The binder covers a face of the bacterial endoribonuclease YbeY made of several strands, a neighbouring helix and an acidic loop, where exposed hydrophobic side chains lie among charged ones.

The target sequence is: MSGVRIHNTVAGIRVPRARLTRLAEIVLHAQGIAKSVNLILVADSTMRQLNRRFRRQDKTTDVLSFAMDEDIDPLLGEIYISIPTAKRNAAGDGRKLDEELLQLFCHGLLHLTGTHHPNAKARAEMKRLEDQYLLHLEKSRKR

The starting binder, a 71-residue miniprotein, is: MKKKYKPLSELFDMLDDKVKELKKETKDKEEIIKKFDEYVEELIEEYEFKSKEKKEDFKLRALIAVEIFLN

This is the structural model for those sequences.
Amino acid sequence: MSGVRIHNTVAGIRVPRARLTRLAEIVLHAQGIAKSVNLILVADSTMRQLNRRFRRQDKTTDVLSFAMDEDIDPLLGEIYISIPTAKRNAAGDGRKLDEELLQLFCHGLLHLTGTHHPNAKARAEMKRLEDQYLLHLEKSRKR
Amino acid sequence: MKKKYKPLSELFDMLDDKVKELKKETKDKEEIIKKFDEYVEELIEEYEFKSKEKKEDFKLRALIAVEIFLN
């Protein structure tokens, strides 16, 4: 069964759980994926540890995806977002935290679904898909 | 003799469940972490990992389980 589990380890924020869940449903359905994902919201210290382990960089970053690599595994992977970094990004761009979290989560989902590739054309296509899915999410908000 | 096998996400669930279980037994975080670390070592001895990289991923995820559930 596809779905998302959201864990927040950072105090003092309101997590847009319904919108994050809906975004995952949109992306995974469009990609034909019946697996689930975990989203884990973390502090910069935890993200630094993850980045050191996976990227060999002793610094924080905004989002990191950890894919499961077995077909039998019901979990597609885990996506980590640093809340302090997301707050700084949002402030720098004049955006709300909720909007930044959705964008970062969409980015992480596309990495897990295998739509990322190492060249500039593939990165531009990924950005276009991100914009498309985020637009889809906004249109699906029953008014 | 032969190590058991589980998909890595199931091992992650076992880590998460173990932290939750230990929290019901005591409020002492140092005791929880000590017992949890012993459990992690038991799982490493009991289960087969597809690579050294996946074993290291598992160990890191164990630390994250503590972050998630042990405030």

The binder's first helix lies against target Phe66, Met68 and Asp73, while its third runs from Arg53 and Phe54 across the strands towards His7. All structures and outcomes described here are computed predictions of the interface, not measurements. Each variant carries one or two substitutions in the binder and is compared with the current lead, initially the starting design.

The substitution p.Lys54Arg, in the third helix, is predicted to stabilize the complex. Like lysine, arginine forms a salt bridge with target Asp69, but it also packs against target Phe66, plausibly helped by its broad, flat guanidinium group. Binder Lys50 gains a salt bridge to Asp69 as well, while binder Glu56 loses one to target Arg53. This variant becomes the current lead.

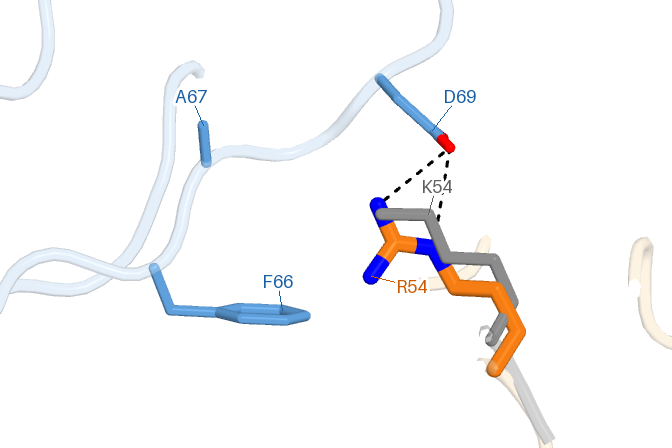
Binder p.Lys54Arg beside target Phe66, Ala67 and Asp69, with the old side chain in gray, the new one in orange and target residues in blue. Each close-up shows one of several predicted models, with close polar atoms joined by dashes; the text goes by what most predictions agree on, which may be fewer bonds.

In the N-terminal loop, p.Tyr5Arg leaves predicted binding about the same. Tyrosine hydrogen-bonds to target Glu70 and packs against Glu70 and Ile72, whereas arginine offers only a salt bridge to Glu70. The charge pair may just offset the lost packing, and the lead is unchanged.

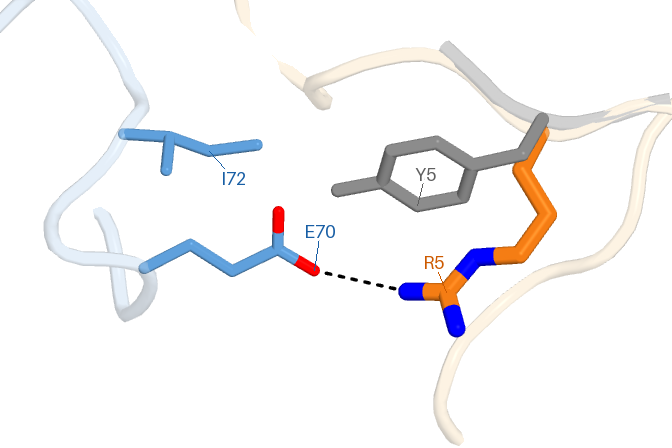
Binder p.Tyr5Arg with target Glu70 and Ile72.

With p.Leu8Phe, in the first helix, the design is predicted to bind worse. Leucine packs against both target Phe66 and Met68. Phenylalanine keeps only Met68, although its backbone gains a hydrogen bond to target Asp73, and the salt bridge from binder Lys50 to Asp69 disappears. The rigid ring probably fits this space less well, so leucine stays.

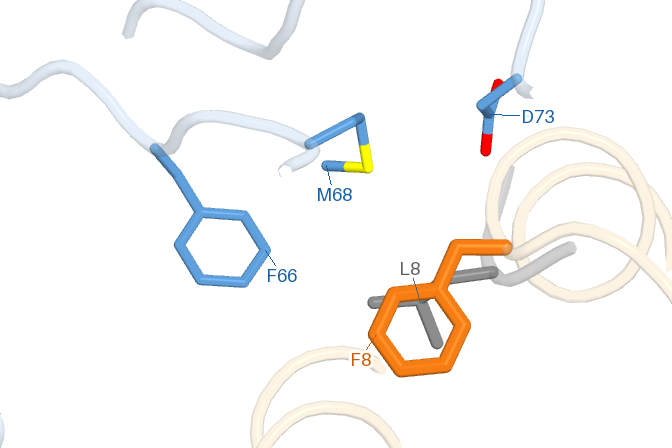
Binder p.Leu8Phe with target Phe66, Met68 and Asp73.

Combining p.Leu8Ile and p.Phe12Arg in the same helix is predicted to destabilize the complex greatly. Both original residues rest on target Phe66 and Met68, with Phe12 also reaching Glu78, but the variant cannot be placed reliably on the target, so its contacts are unknown. A β-branched residue and a charge may together disrupt this hydrophobic patch, though their effects cannot be separated. Neither is kept.

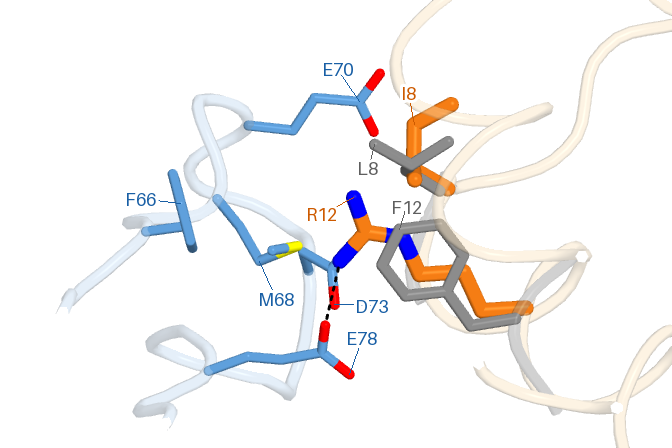
Binder p.Leu8Ile and p.Phe12Arg with target Phe66, Met68, Glu70, Asp73 and Glu78.

The third-helix variant p.Asp57Trp comes out far ahead in the prediction. Aspartate forms a salt bridge with target Arg53 and lies against target Phe54 and Phe66. Tryptophan gives up the salt bridge but packs against both rings, extends to Met68 and Glu78, and hydrogen-bonds to Tyr80. Binder Leu8 and Phe12 lose contact with Phe66 in the process. The indole seems well suited to a largely hydrophobic site with a polar partner for its NH group, and this variant takes over as the current lead.

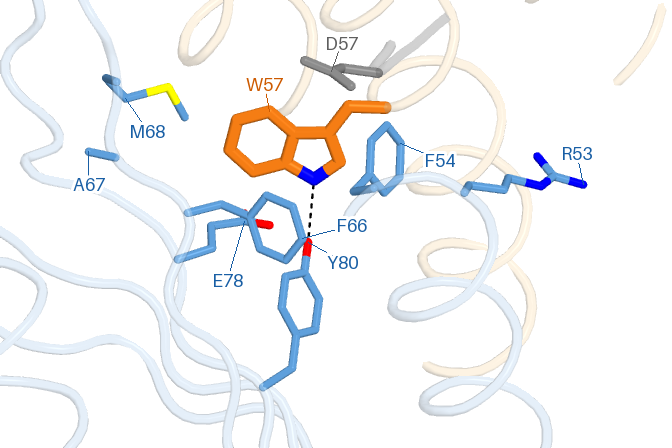
Binder p.Asp57Trp with target Arg53, Phe54, Phe66, Ala67, Met68, Glu78 and Tyr80.

Further along that helix, p.Leu63Glu makes little difference to the prediction. Leucine has no consistent target contact, and glutamate only grazes target Gln49. The position appears too peripheral to matter much, and the substitution is not adopted.

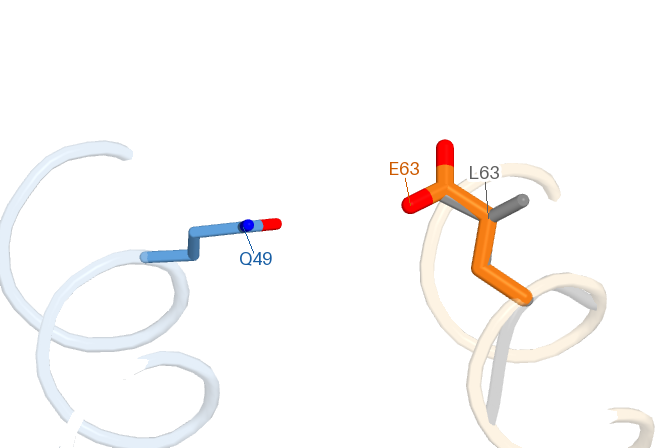
Binder p.Leu63Glu with target Gln49.

The first-helix substitution p.Ser9Asn is predicted to bind far worse. Serine hydrogen-bonds to target Asp73 through both backbone and side chain, and packs against Leu75. Asparagine touches both residues but makes neither hydrogen bond, suggesting that its larger side chain prevents the helix from settling closely against the target loop. Serine is retained.

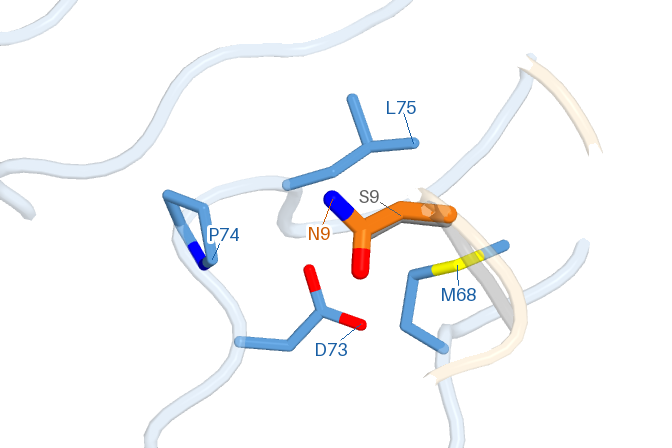
Binder p.Ser9Asn with target Met68, Asp73, Pro74 and Leu75.

Tested again, now in the presence of Trp57, p.Tyr5Arg comes out level in the prediction. This time arginine has no persistent target contact, so the tyrosine's hydrogen bond and packing with target Glu70 go unreplaced. Those contacts apparently contribute little, and the lead stands.

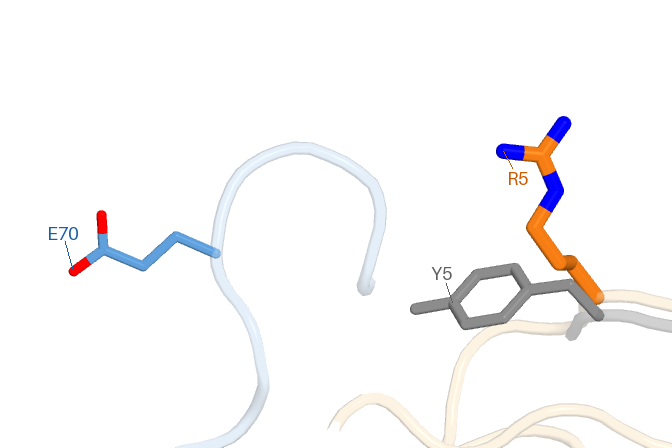
Binder p.Tyr5Arg with target Glu70.

Pairing p.Tyr5Lys with p.Phe36Leu, in the second helix, yields a design predicted to bind better. Lysine abandons the contacts with target Glu70, and position 36 has no regular target contact before or after. Nearby, binder Pro7 gains packing on target Asp73 and the Leu8 backbone gains a hydrogen bond to it, while binder Arg61 loses contact with target Ile40. A subtle repositioning of the binder is possible, but the substituted residues' own contacts do not explain the gain, and neither can be credited alone. Both pass into the current lead.

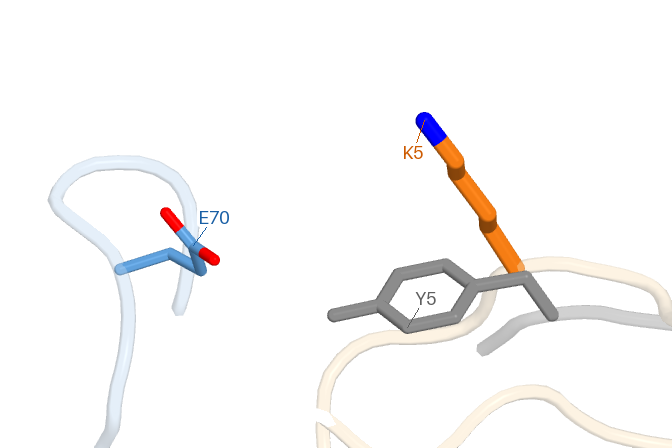
Binder p.Tyr5Lys with target Glu70.

At the C-terminus, p.Asn71Gln has no appreciable effect on predicted stability. Asparagine hydrogen-bonds to the backbone of target Thr9, while the longer glutamine bonds to the backbone of Asn8 and packs against Thr9. One amide contact seems as good as the other, and asparagine remains.

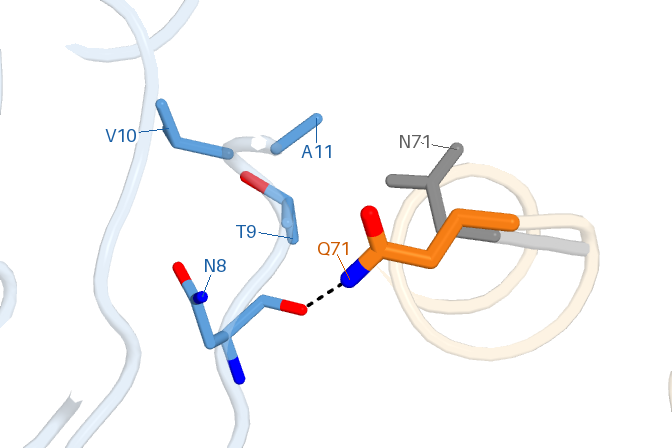
Binder p.Asn71Gln with target Asn8, Thr9, Val10 and Ala11.

The variant carrying p.Phe12Tyr in the first helix and p.Glu56His in the third falls far behind in the prediction. Tyrosine preserves the packing on target Met68 and Glu78, but histidine loses the glutamate's contact with target Phe54 and merely brushes Arg53. Binder Trp57 also shifts, losing Met68, Glu78 and its hydrogen bond to Tyr80, and packing instead against target Leu50 and Tyr80. This displacement may account for the cost, though either substitution could cause it. The pair is discarded.

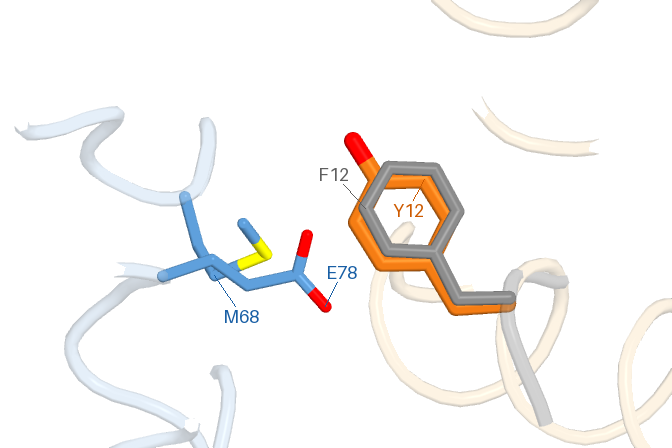
Binder p.Phe12Tyr with target Met68 and Glu78.

When p.Phe12Tyr is joined instead by p.Leu60Ala, in the third helix, the complex is predicted to be destabilized. Tyrosine again keeps the contacts of phenylalanine, while alanine gives up target Gln49 and Leu50 and touches only Phe54. Binder Trp57 once more leaves Met68 for Leu50. The recurrence suggests that the added hydroxyl disturbs the tryptophan, but p.Phe12Tyr is never tested alone, and the lost leucine packing may also count. The lead keeps Phe12 and Leu60.

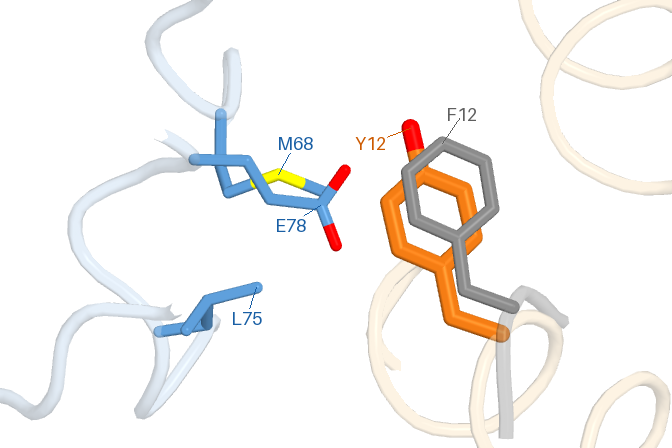
Binder p.Phe12Tyr with target Met68, Leu75 and Glu78.

In the loop before the third helix, p.Lys50Arg is predicted to bind about as well as the current lead. Arginine keeps the salt bridge to target Glu70 and trades packing on Asp69 for a hydrogen bond to its backbone. Binder Arg54 meanwhile loses its Asp69 salt bridge and turns to target Met68. The contacts seem redistributed with no net benefit, and lysine stays.

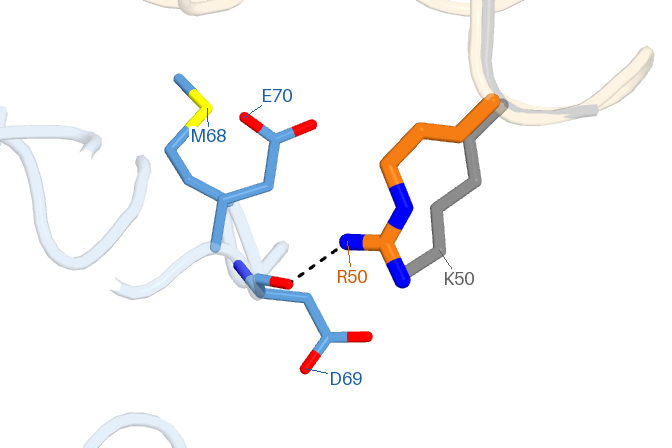
Binder p.Lys50Arg with target Met68, Asp69 and Glu70.

The reversion p.Trp57Asp comes out behind in the prediction. The salt bridge to target Arg53 returns, and binder Leu8 and Phe12 regain Phe66, but position 57 no longer reaches target Met68, Glu78 or Tyr80. This supports the inference that filling the site is worth more than pairing charges at its edge, and tryptophan is kept.

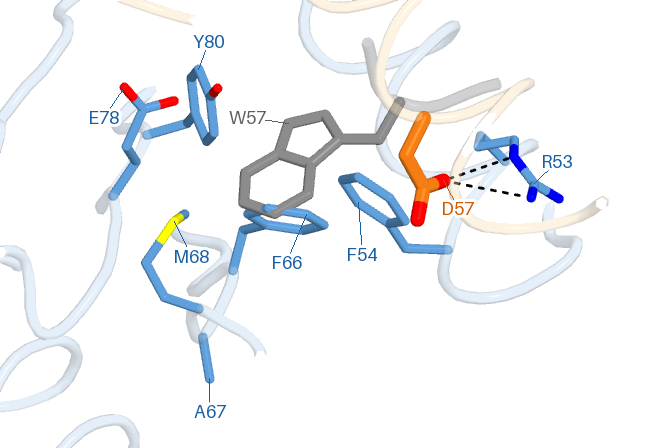
Binder p.Trp57Asp with target Arg53, Phe54, Phe66, Ala67, Met68, Glu78 and Tyr80.

Predicted stability is essentially unchanged by p.Ser9Gly. Glycine loses the side-chain hydrogen bond to target Asp73 and the packing on Met68 and Leu75, yet preserves the backbone hydrogen bond to Asp73. Set beside the asparagine result, this suggests that small size and a close backbone approach matter more than the hydroxyl. The lead retains serine.

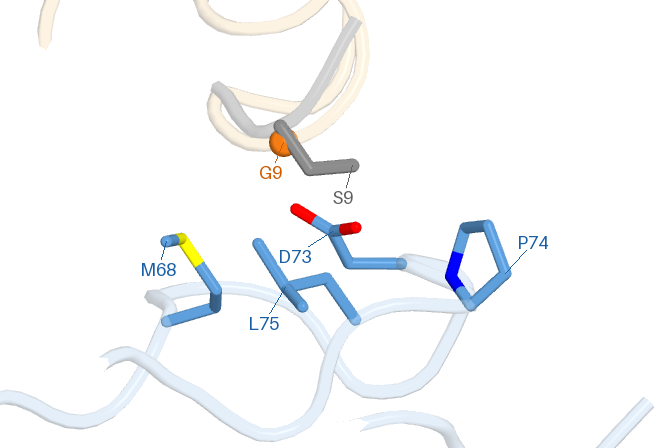
Binder p.Ser9Gly with target Met68, Asp73, Pro74 and Leu75.

Near the start of the third helix, p.Glu53Arg comes out neither ahead nor behind in the prediction. Both side chains pack against target Phe54. Arginine adds a hydrogen bond to that residue's backbone, while binder Lys50 loses its packing on target Asp69. The position appears to accept either charge, and the substitution is not carried forward.

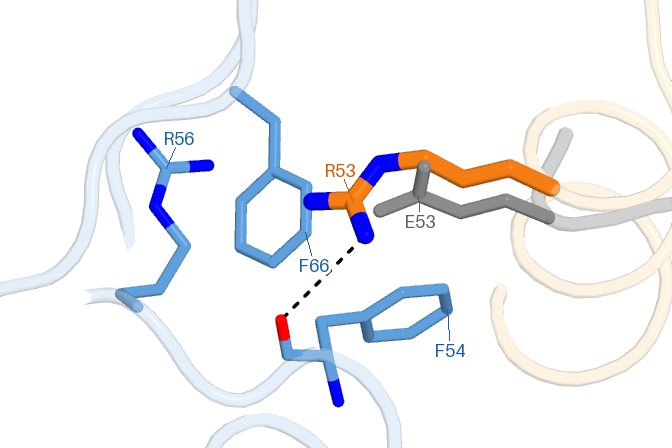
Binder p.Glu53Arg with target Phe54, Arg56 and Phe66.

The best design overall therefore carries p.Tyr5Lys, p.Phe36Leu, p.Lys54Arg and p.Asp57Trp. It has a confidently modelled interface and is predicted to bind far better than the starting design.

Its sequence is: MKKKKKPLSELFDMLDDKVKELKKETKDKEEIIKKLDEYVEELIEEYEFKSKERKEWFKLRALIAVEIFLN

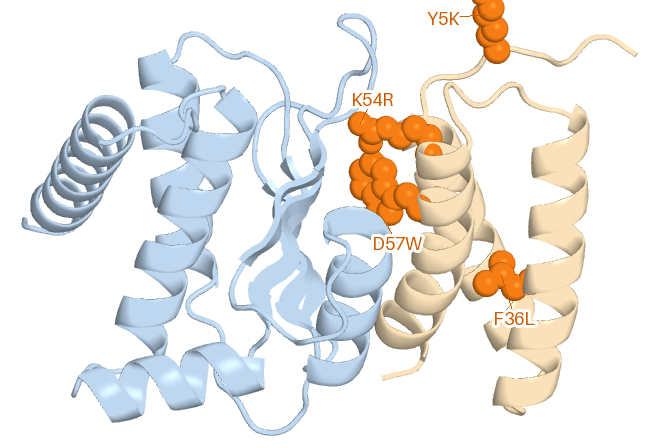
The final complex, with the target in pale blue, the binder in pale orange and the side chains that differ from the start as orange spheres.

Against this surface, the predictions favor above all a tryptophan at binder position 57, spanning target Phe54, Phe66 and Met68 and hydrogen-bonding to Tyr80. Around it they favor retaining the hydrophobic Leu8, Phe12 and Leu60, although the evidence for the latter two comes only from paired substitutions. The target's acidic loop is best met by arginine at binder position 54 beside Asp69, lysine or arginine at 50 beside Glu70, and serine or glycine at 9, where the backbone approaches Asp73. Binder Asp13, Arg61, Ile64 and Ile68 also contact the target but remain untested, while positions 5, 53, 63 and 71 tolerate the single substitutions tried. The predictions argue against phenylalanine at 8, asparagine at 9, aspartate at 57, and neighbouring changes that move the tryptophan away from target Met68 and its hydrogen bond with Tyr80.